Student: How does a binder cover exposed aromatic rings while accommodating the acidic side chains around them? That is the problem this cold shock protein poses for an antibody Fv.

Target: MATGTVDFFNDTGGYGFIDTEDSDEDVFFHMEDIDGPDLEEGQEVEFEIEQADKGPRAKNLTRL

Starting design: VH: QVQLVQSGAEVKKPGASVKVSCKGSGYISSRDSIHWVRQAPGQRLEWIGEILPLADFIKYNQKFKGRVTLTVDISASTAYMELSSLRSEDTAVYYCARAKLSRFLQIDIWGQGTLVTVSS VL: DVVMTQSPLSLPVTPGEPASISCRSSQSLLRSNGNSLLNWYLQKPGQSPQLLIYGVSNRYSGVPDRFSGSGSGTDFTLKISRVEAEDVGVYYCMQNLYAPITFGQGTKVEIK

Predicted complex (target, then binder):
Amino acid sequence: MATGTVDFFNDTGGYGFIDTEDSDEDVFFHMEDIDGPDLEEGQEVEFEIEQADKGPRAKNLTRL
Amino acid sequence: QVQLVQSGAEVKKPGASVKVSCKGSGYISSRDSIHWVRQAPGQRLEWIGEILPLADFIKYNQKFKGRVTLTVDISASTAYMELSSLRSEDTAVYYCARAKLSRFLQIDIWGQGTLVTVSS
Amino acid sequence: DVVMTQSPLSLPVTPGEPASISCRSSQSLLRSNGNSLLNWYLQKPGQSPQLLIYGVSNRYSGVPDRFSGSGSGTDFTLKISRVEAEDVGVYYCMQNLYAPITFGQGTKVEIK
Repeated sequence: MATGTVDFFNDTGGYGFIDTEDSDEDVFFHMEDIDGPDLEEGQEVEFEIEQADKGPRAKNLTRL
Repeated sequence: QVQLVQSGAEVKKPGASVKVSCKGSGYISSRDSIHWVRQAPGQRLEWIGEILPLADFIKYNQKFKGRVTLTVDISASTAYMELSSLRSEDTAVYYCARAKLSRFLQIDIWGQGTLVTVSS
Repeated sequence: DVVMTQSPLSLPVTPGEPASISCRSSQSLLRSNGNSLLNWYLQKPGQSPQLLIYGVSNRYSGVPDRFSGSGSGTDFTLKISRVEAEDVGVYYCMQNLYAPITFGQGTKVEIK
């Protein structure tokens, strides 16, 4: 389990990025990967990092 | 500084496919996306879809569902849009455009456009 | 889809005079954080679109200060305080709150 802060969310695309010390790269997420209430920029989150072909992706995002 | 250079004009028959390339120069970050937009003669701009080159994400306008495919060749810094089952109403100038992803979407760097003419 | 409606569709102007373009959306473009997601583009004759204004009122880099945007929710306005010959072309508003992204019909600004 990693932790971080939602840095950005694109409404039309339904995706965003998480800023975290648990990765040297920004971690991509899609709204379908959110477990619970919708997230906003600045929200602290807990998640799993999946290393995908194009970089890290967050799974099972929950608010902290 | 980012520039986008598109492939040249194409003439196609109905039922064919077209693949337009969009070659970028400059640094591509995880916060860049590529949008595709078309403009038929005398018509408004029409959004086709978005692809993030450095993430596993593509979004299509449902109007083009099943006929459009967006891809990126990261090593060649080139995005592609393929449109299949072409019809005469697909005649348009097709643009690729870079968006800088931030609090406000800024689709700010546009390719020069590629005219695709579909005629029998 | 969100319908974007511009008026006027044709706007002949005399150089040095002001111009005003209206854009209305069929749905509110107001994000939960209070920002409206409305951009303005200019397409000069024979050219690709260029970004003028993002987030209603923010001028893109290099855009002269004679261009200003205003509005909220469903009603938006682009103003040109003193039209110059280089400002001719078709102006489009664009919403990016809802997929698909949609544009207005365009307003053709031309020198009369």

Tutor: All structures and binding effects here are computed, not measured. HC and LC mark the binder's heavy and light chains, each numbered sequentially; residues without a chain label are the target's.

Student: HC Glu50 hydrogen-bonds to Tyr15, HC Leu54 grazes Lys54, and HC Phe57 covers Gly13, Tyr15, Phe28 and His30. Tell me if HC E50F, L54E and F57Y compromise binding.

Tutor: Yes, predicted binding is compromised. No reliable pose emerges, so contacts cannot explain why.

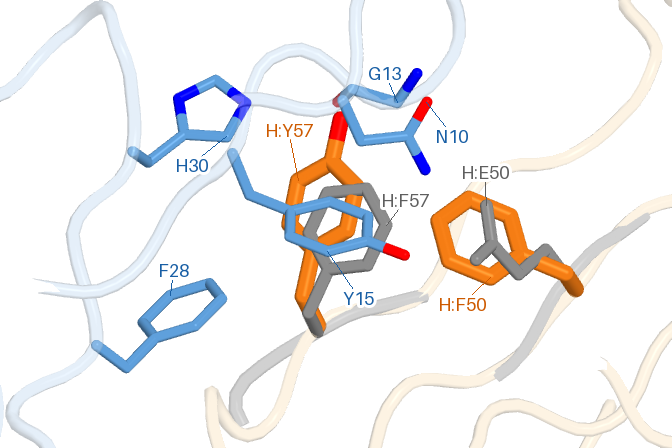
HC E50F and F57Y overlaid on the earlier pose near Tyr15 and His30, with old side chains gray, new ones orange and target residues blue. Only one of the repeated predictions is pictured each time, with dashes for its possible hydrogen bonds; a bond that most other predictions lack is treated as absent in the text.

Student: HC Ala55 touches Phe28, and HC Leu101 lies against Phe8 and Tyr15. Is HC A55W with L101Q an upgrade over the start?

Tutor: Yes, a predicted upgrade, and it becomes the current lead. The tryptophan spans Phe17, Phe28, Lys54 and Gly55, while the glutamine keeps Phe8 and hydrogen-bonds to Tyr15. Broader aromatic burial and the polar bond may both contribute.

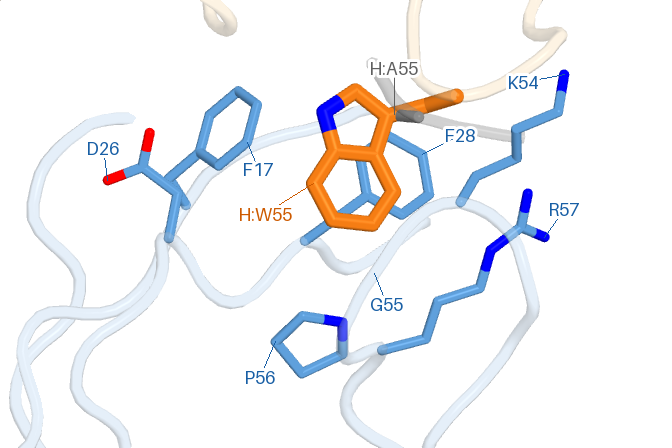
HC A55W beside Phe17, Phe28, Lys54 and Gly55.

Student: HC Phe57 still covers its patch, HC Phe104 has no lasting contact, and LC Asn33 skims Glu40 and Glu41. Before I order HC F57Y and F104G with LC N33D, do they hurt binding?

Tutor: No, they are predicted to help, and all are carried forward. The tyrosine keeps the ring contacts and adds hydrogen bonds to His30 and the Gly13 backbone, a plausible cause, though not an isolated one.

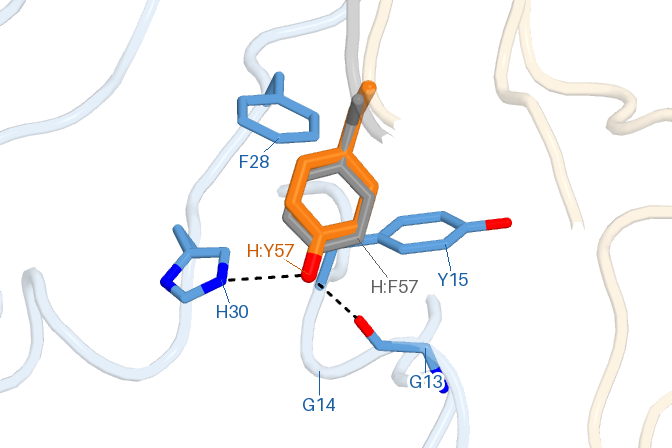
HC F57Y among Gly13, Tyr15, Phe28 and His30.

Student: HC Leu105 brushes Asn10, and LC Leu97 rests on Asp11. Suppose HC L105Y and LC L97D are introduced. What happens?

Tutor: Modelled binding weakens. The tyrosine gains Phe8 and a hydrogen bond to Asn10, but the aspartate leaves Asp11, and LC Arg31 loses its salt bridge there. Repulsion between acids may be responsible.

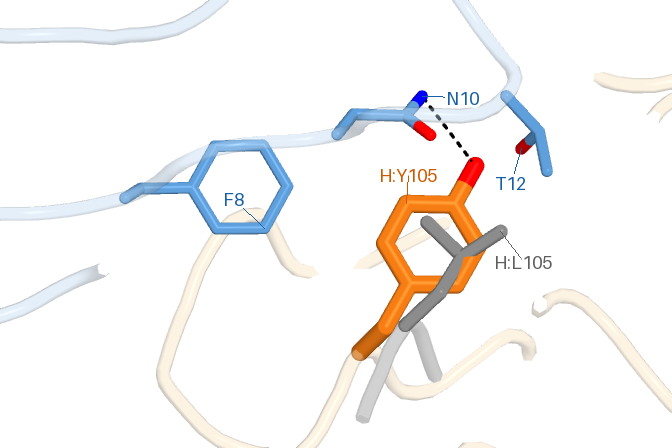
HC L105Y near Phe8 and Asn10.

Student: HC Trp55 now contacts Phe17, Asp26, Phe28 and Lys54, and HC Gln101 touches Phe8. Tell me if HC W55A with Q101H compromises binding.

Tutor: Yes, in the prediction it does. The histidine meets Phe8 and hydrogen-bonds to Tyr15, but the alanine retains only Phe28. The lost coverage probably outweighs any gain.

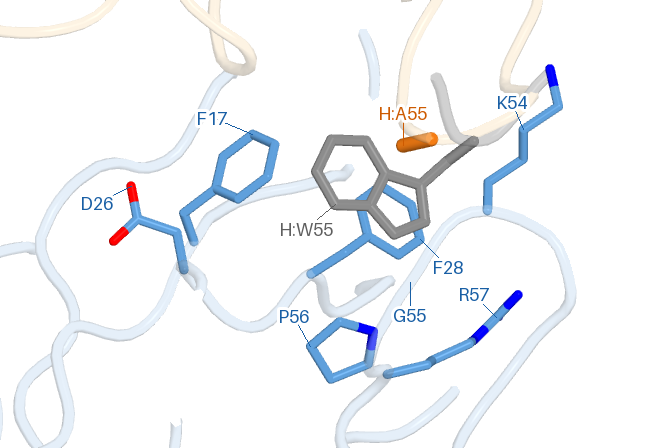
HC W55A facing Phe17, Asp26, Phe28 and Lys54.

Student: HC Leu52 nestles among Tyr15, Phe17 and Phe28, and LC Leu37 contacts Asp11. Is HC L52F with LC L37Y an upgrade over the current lead?

Tutor: No, a large predicted downgrade. The phenylalanine meets the same rings, but HC Trp55 loses Phe17 and HC Tyr57 its backbone bond, suggesting that the extra bulk displaces neighbours. The new tyrosine scarcely reaches Asp11.

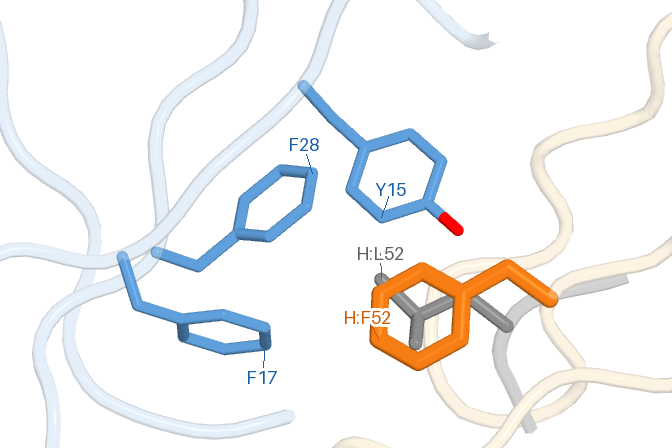
HC L52F among Tyr15, Phe17 and Phe28.

Student: HC Ser102 grazes Phe8 and Glu41, and LC Asn96 grazes Asp11 and Thr12. Before I order HC S102R and LC N96M, with HC W55A again removing the ring over Phe17 and Phe28, does this candidate hurt binding?

Tutor: Yes, predicted binding suffers badly. The alanine keeps only Phe28, the arginine finds no stable partner, and the methionine skims Thr12. Apparently nothing replaces the tryptophan's surface.

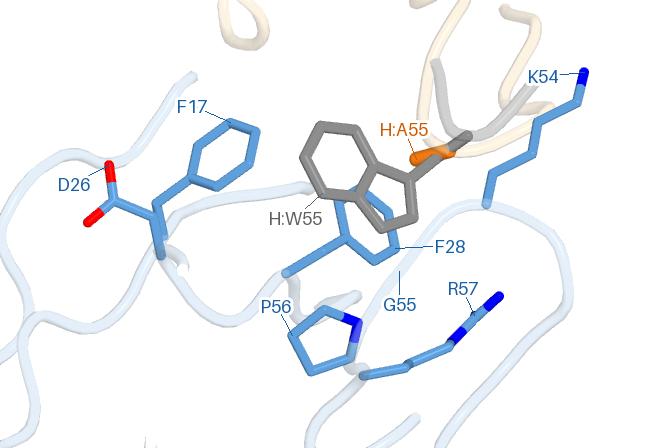
HC W55A opposite Phe17, Phe28 and Lys54.

Student: LC Arg31 forms a salt bridge with Asp11, and LC Ile101 sits against Thr12. Suppose LC R31L and I101L go in?

Tutor: Binding is expected to weaken. The Thr12 contact survives, but LC Leu31 hardly reaches Asp11 and cannot pair with its charge, the likelier cost.

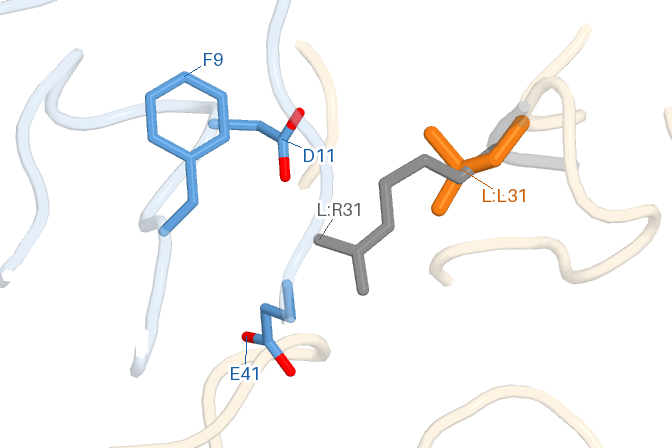
LC R31L near Asp11 and Glu41.

Student: HC Leu52 contacts three rings, LC Leu97 meets Asp11, and LC Tyr98 brushes Thr12. Tell me if HC L52G with LC L97F and Y98L compromises binding.

Tutor: Yes, computed binding is compromised. Both LC positions keep their contacts, but the glycine only grazes Tyr15, probably leaving a gap over the aromatic patch.

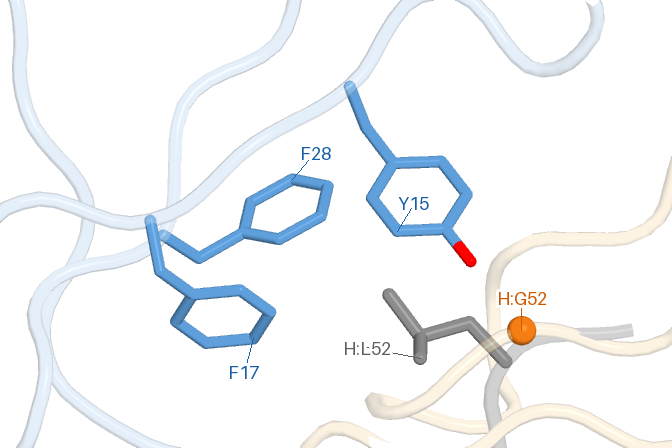
HC L52G beside Tyr15, Phe17 and Phe28.

Student: At Asp11, LC Arg31 pairs its charge, LC Leu97 lies close and LC Asn96 makes glancing contact. Are LC R31K, N96L and L97P an upgrade?

Tutor: No, a steep predicted downgrade. The lysine keeps the salt bridge and the new leucine's backbone hydrogen-bonds to Thr12, but the proline loses Asp11. It may distort the loop; contacts alone hardly explain so large a drop.

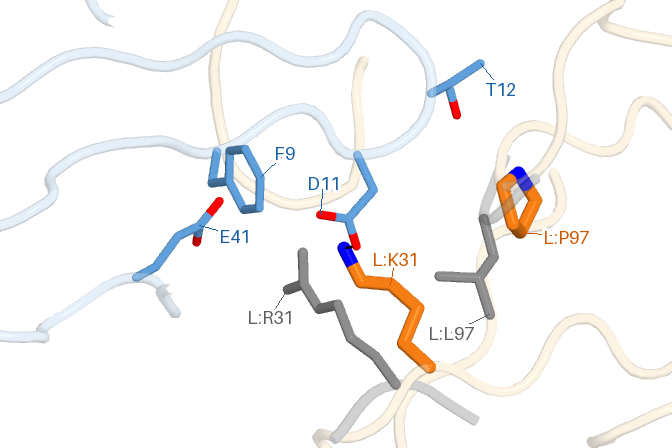
LC R31K and L97P near Asp11 and Thr12.

Student: HC Ser33 skims Tyr15, HC Leu52 covers the aromatic trio, and LC Leu97 touches Asp11. Before HC S33D and L52D with LC L97I go on the order sheet, do they hurt?

Tutor: Yes, modelled binding suffers greatly. HC Asp33 hydrogen-bonds to Asn10 and Tyr15, and the isoleucine keeps Asp11, but HC Asp52 loses both phenylalanines and HC Glu50 its Tyr15 bond. Burying clustered acids probably costs more than the new bonds repay.

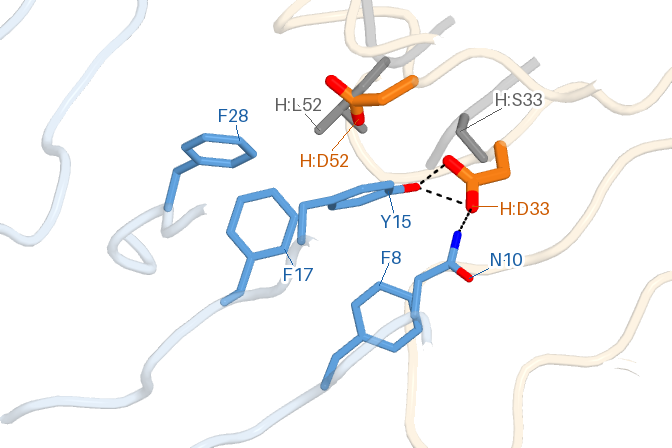
HC S33D and L52D near Asn10, Tyr15, Phe17 and Phe28.

Student: HC Leu54 only brushes Lys54, LC Asn96 brushes Asp11 and Thr12, and LC Tyr98 brushes Thr12. Suppose HC L54K joins LC N96Q and Y98H. What happens?

Tutor: Predicted binding improves, making this candidate the current lead. The lysine forms a salt bridge with Glu25 and rests on Gly55, while both LC residues stay peripheral. The charge pair is a likely contributor, though HC Asp56 also gains a bridge to Lys54, and no substitution is tested alone.

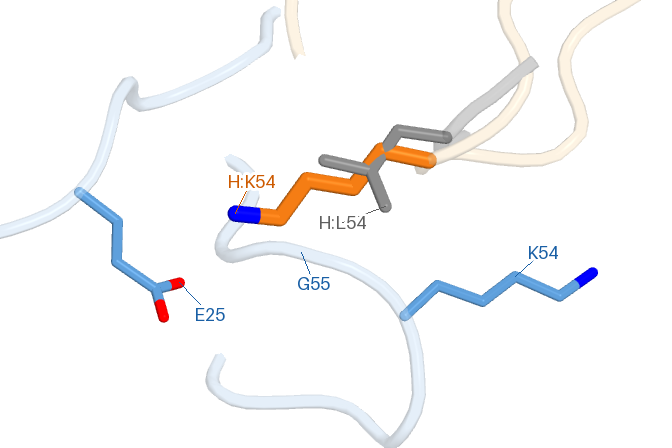
HC L54K with target Glu25, Lys54 and Gly55.

Student: HC Glu50 hydrogen-bonds to Asn10 and Tyr15, HC Leu52 holds its three rings, and LC Leu37 grazes Asp11. Tell me if HC E50R and L52K with LC L37Y compromise binding.

Tutor: Yes, severely, by prediction. Without a dependable pose, a penalty for placing positive charges against the aromatic face is only a guess.

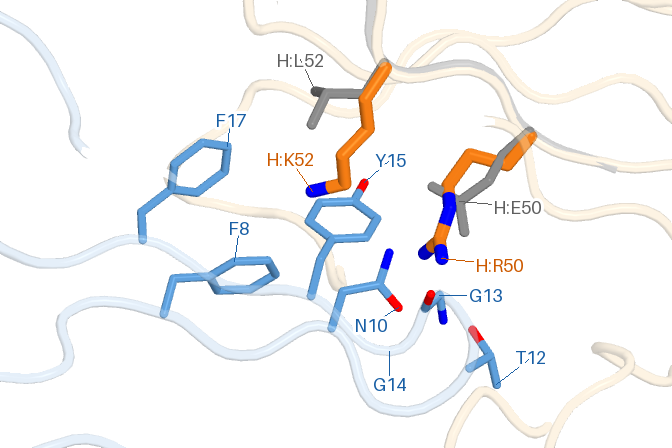
HC E50R and L52K overlaid on the earlier pose near Asn10, Tyr15 and Phe17.

Student: HC Leu105 touches Phe8, LC Ser32 hydrogen-bonds to Glu40, and LC Gln96 skims Asp11 and Thr12. Is HC L105M with LC S32R and Q96K an upgrade?

Tutor: No, a predicted downgrade. The methionine adds Asn10, and the lysine stays marginal. The arginine pairs with Glu40 but approaches Arg63, while HC Gln101 loses its Asn10 bond and Tyr15 packing. Repulsion or those losses could explain it.

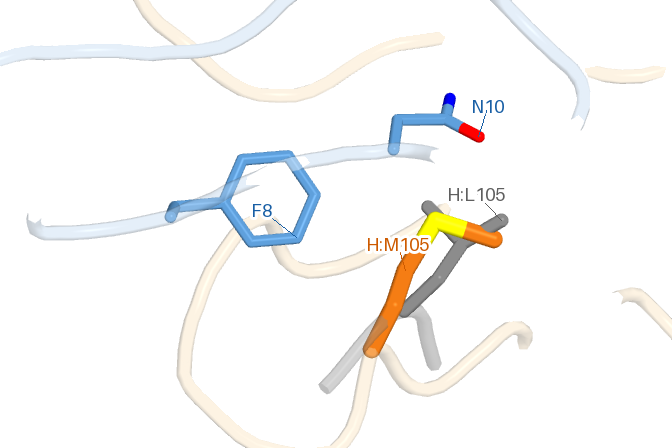
HC L105M beside Phe8 and Asn10.

Student: HC Trp55 covers Phe17 and Phe28 and hydrogen-bonds to the Gly55 and Pro56 backbone. HC Tyr57 bonds to Gly13 and His30, and LC Gln96 still skims Asp11 and Thr12. Before I order HC W55G and Y57F with LC Q96G, do they hurt?

Tutor: Yes, expected binding suffers heavily. HC Gly55 makes only faint contacts, the phenylalanine loses Phe28 and both hydrogen bonds, and LC Gly96 changes little. The HC losses probably compound.

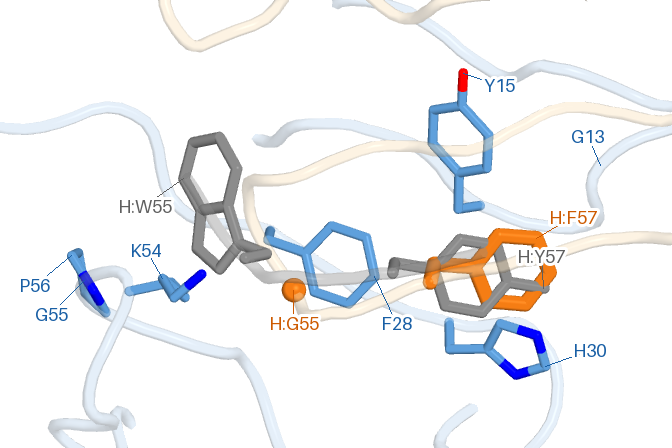
HC W55G and Y57F near Gly13, Phe28, His30 and Gly55.

Student: Which design is best overall?

Tutor: The current lead, carrying HC L54K, A55W, F57Y, L101Q and F104G with LC N33D, N96Q and Y98H. It is predicted to bind far better than the start, with moderate confidence in its interface.

Final design: VH: QVQLVQSGAEVKKPGASVKVSCKGSGYISSRDSIHWVRQAPGQRLEWIGEILPKWDYIKYNQKFKGRVTLTVDISASTAYMELSSLRSEDTAVYYCARAKQSRGLQIDIWGQGTLVTVSS VL: DVVMTQSPLSLPVTPGEPASISCRSSQSLLRSDGNSLLNWYLQKPGQSPQLLIYGVSNRYSGVPDRFSGSGSGTDFTLKISRVEAEDVGVYYCMQQLHAPITFGQGTKVEIK

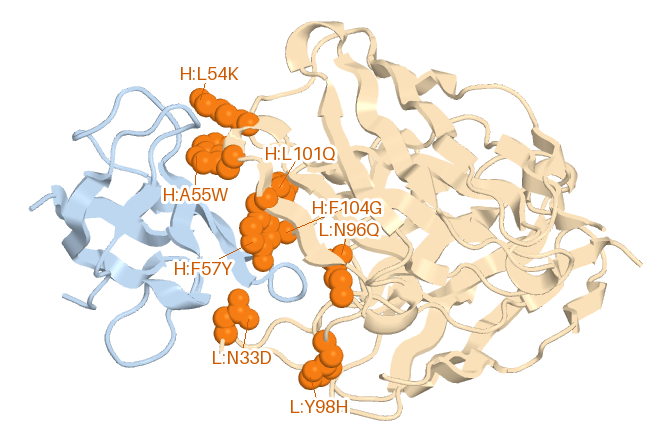
The final complex, with target pale blue, binder pale orange and substituted side chains as orange spheres.

Student: What does this target want from a binder?

Tutor: The predictions favor a fitted hydrophobic cover over Tyr15, Phe17 and Phe28: medium-sized HC Leu52, broad HC Trp55, and HC Tyr57 with its hydrogen-bonding hydroxyl. HC Glu50 and HC Gln101 supply polar partners for Asn10 and Tyr15. Around the rim, they favor positive charges facing acids: HC Arg31 at Asp7 and Asp26, HC Lys54 at Glu25, and LC Arg31 at Asp11 and Glu41.

Because substitutions come in groups, individual preferences remain inferences. Still, the predictions argue against shrinking HC Trp55, making HC Leu52 bulkier, tiny or charged, replacing LC Arg31 or LC Leu97, and adding a charge without checking its neighbours.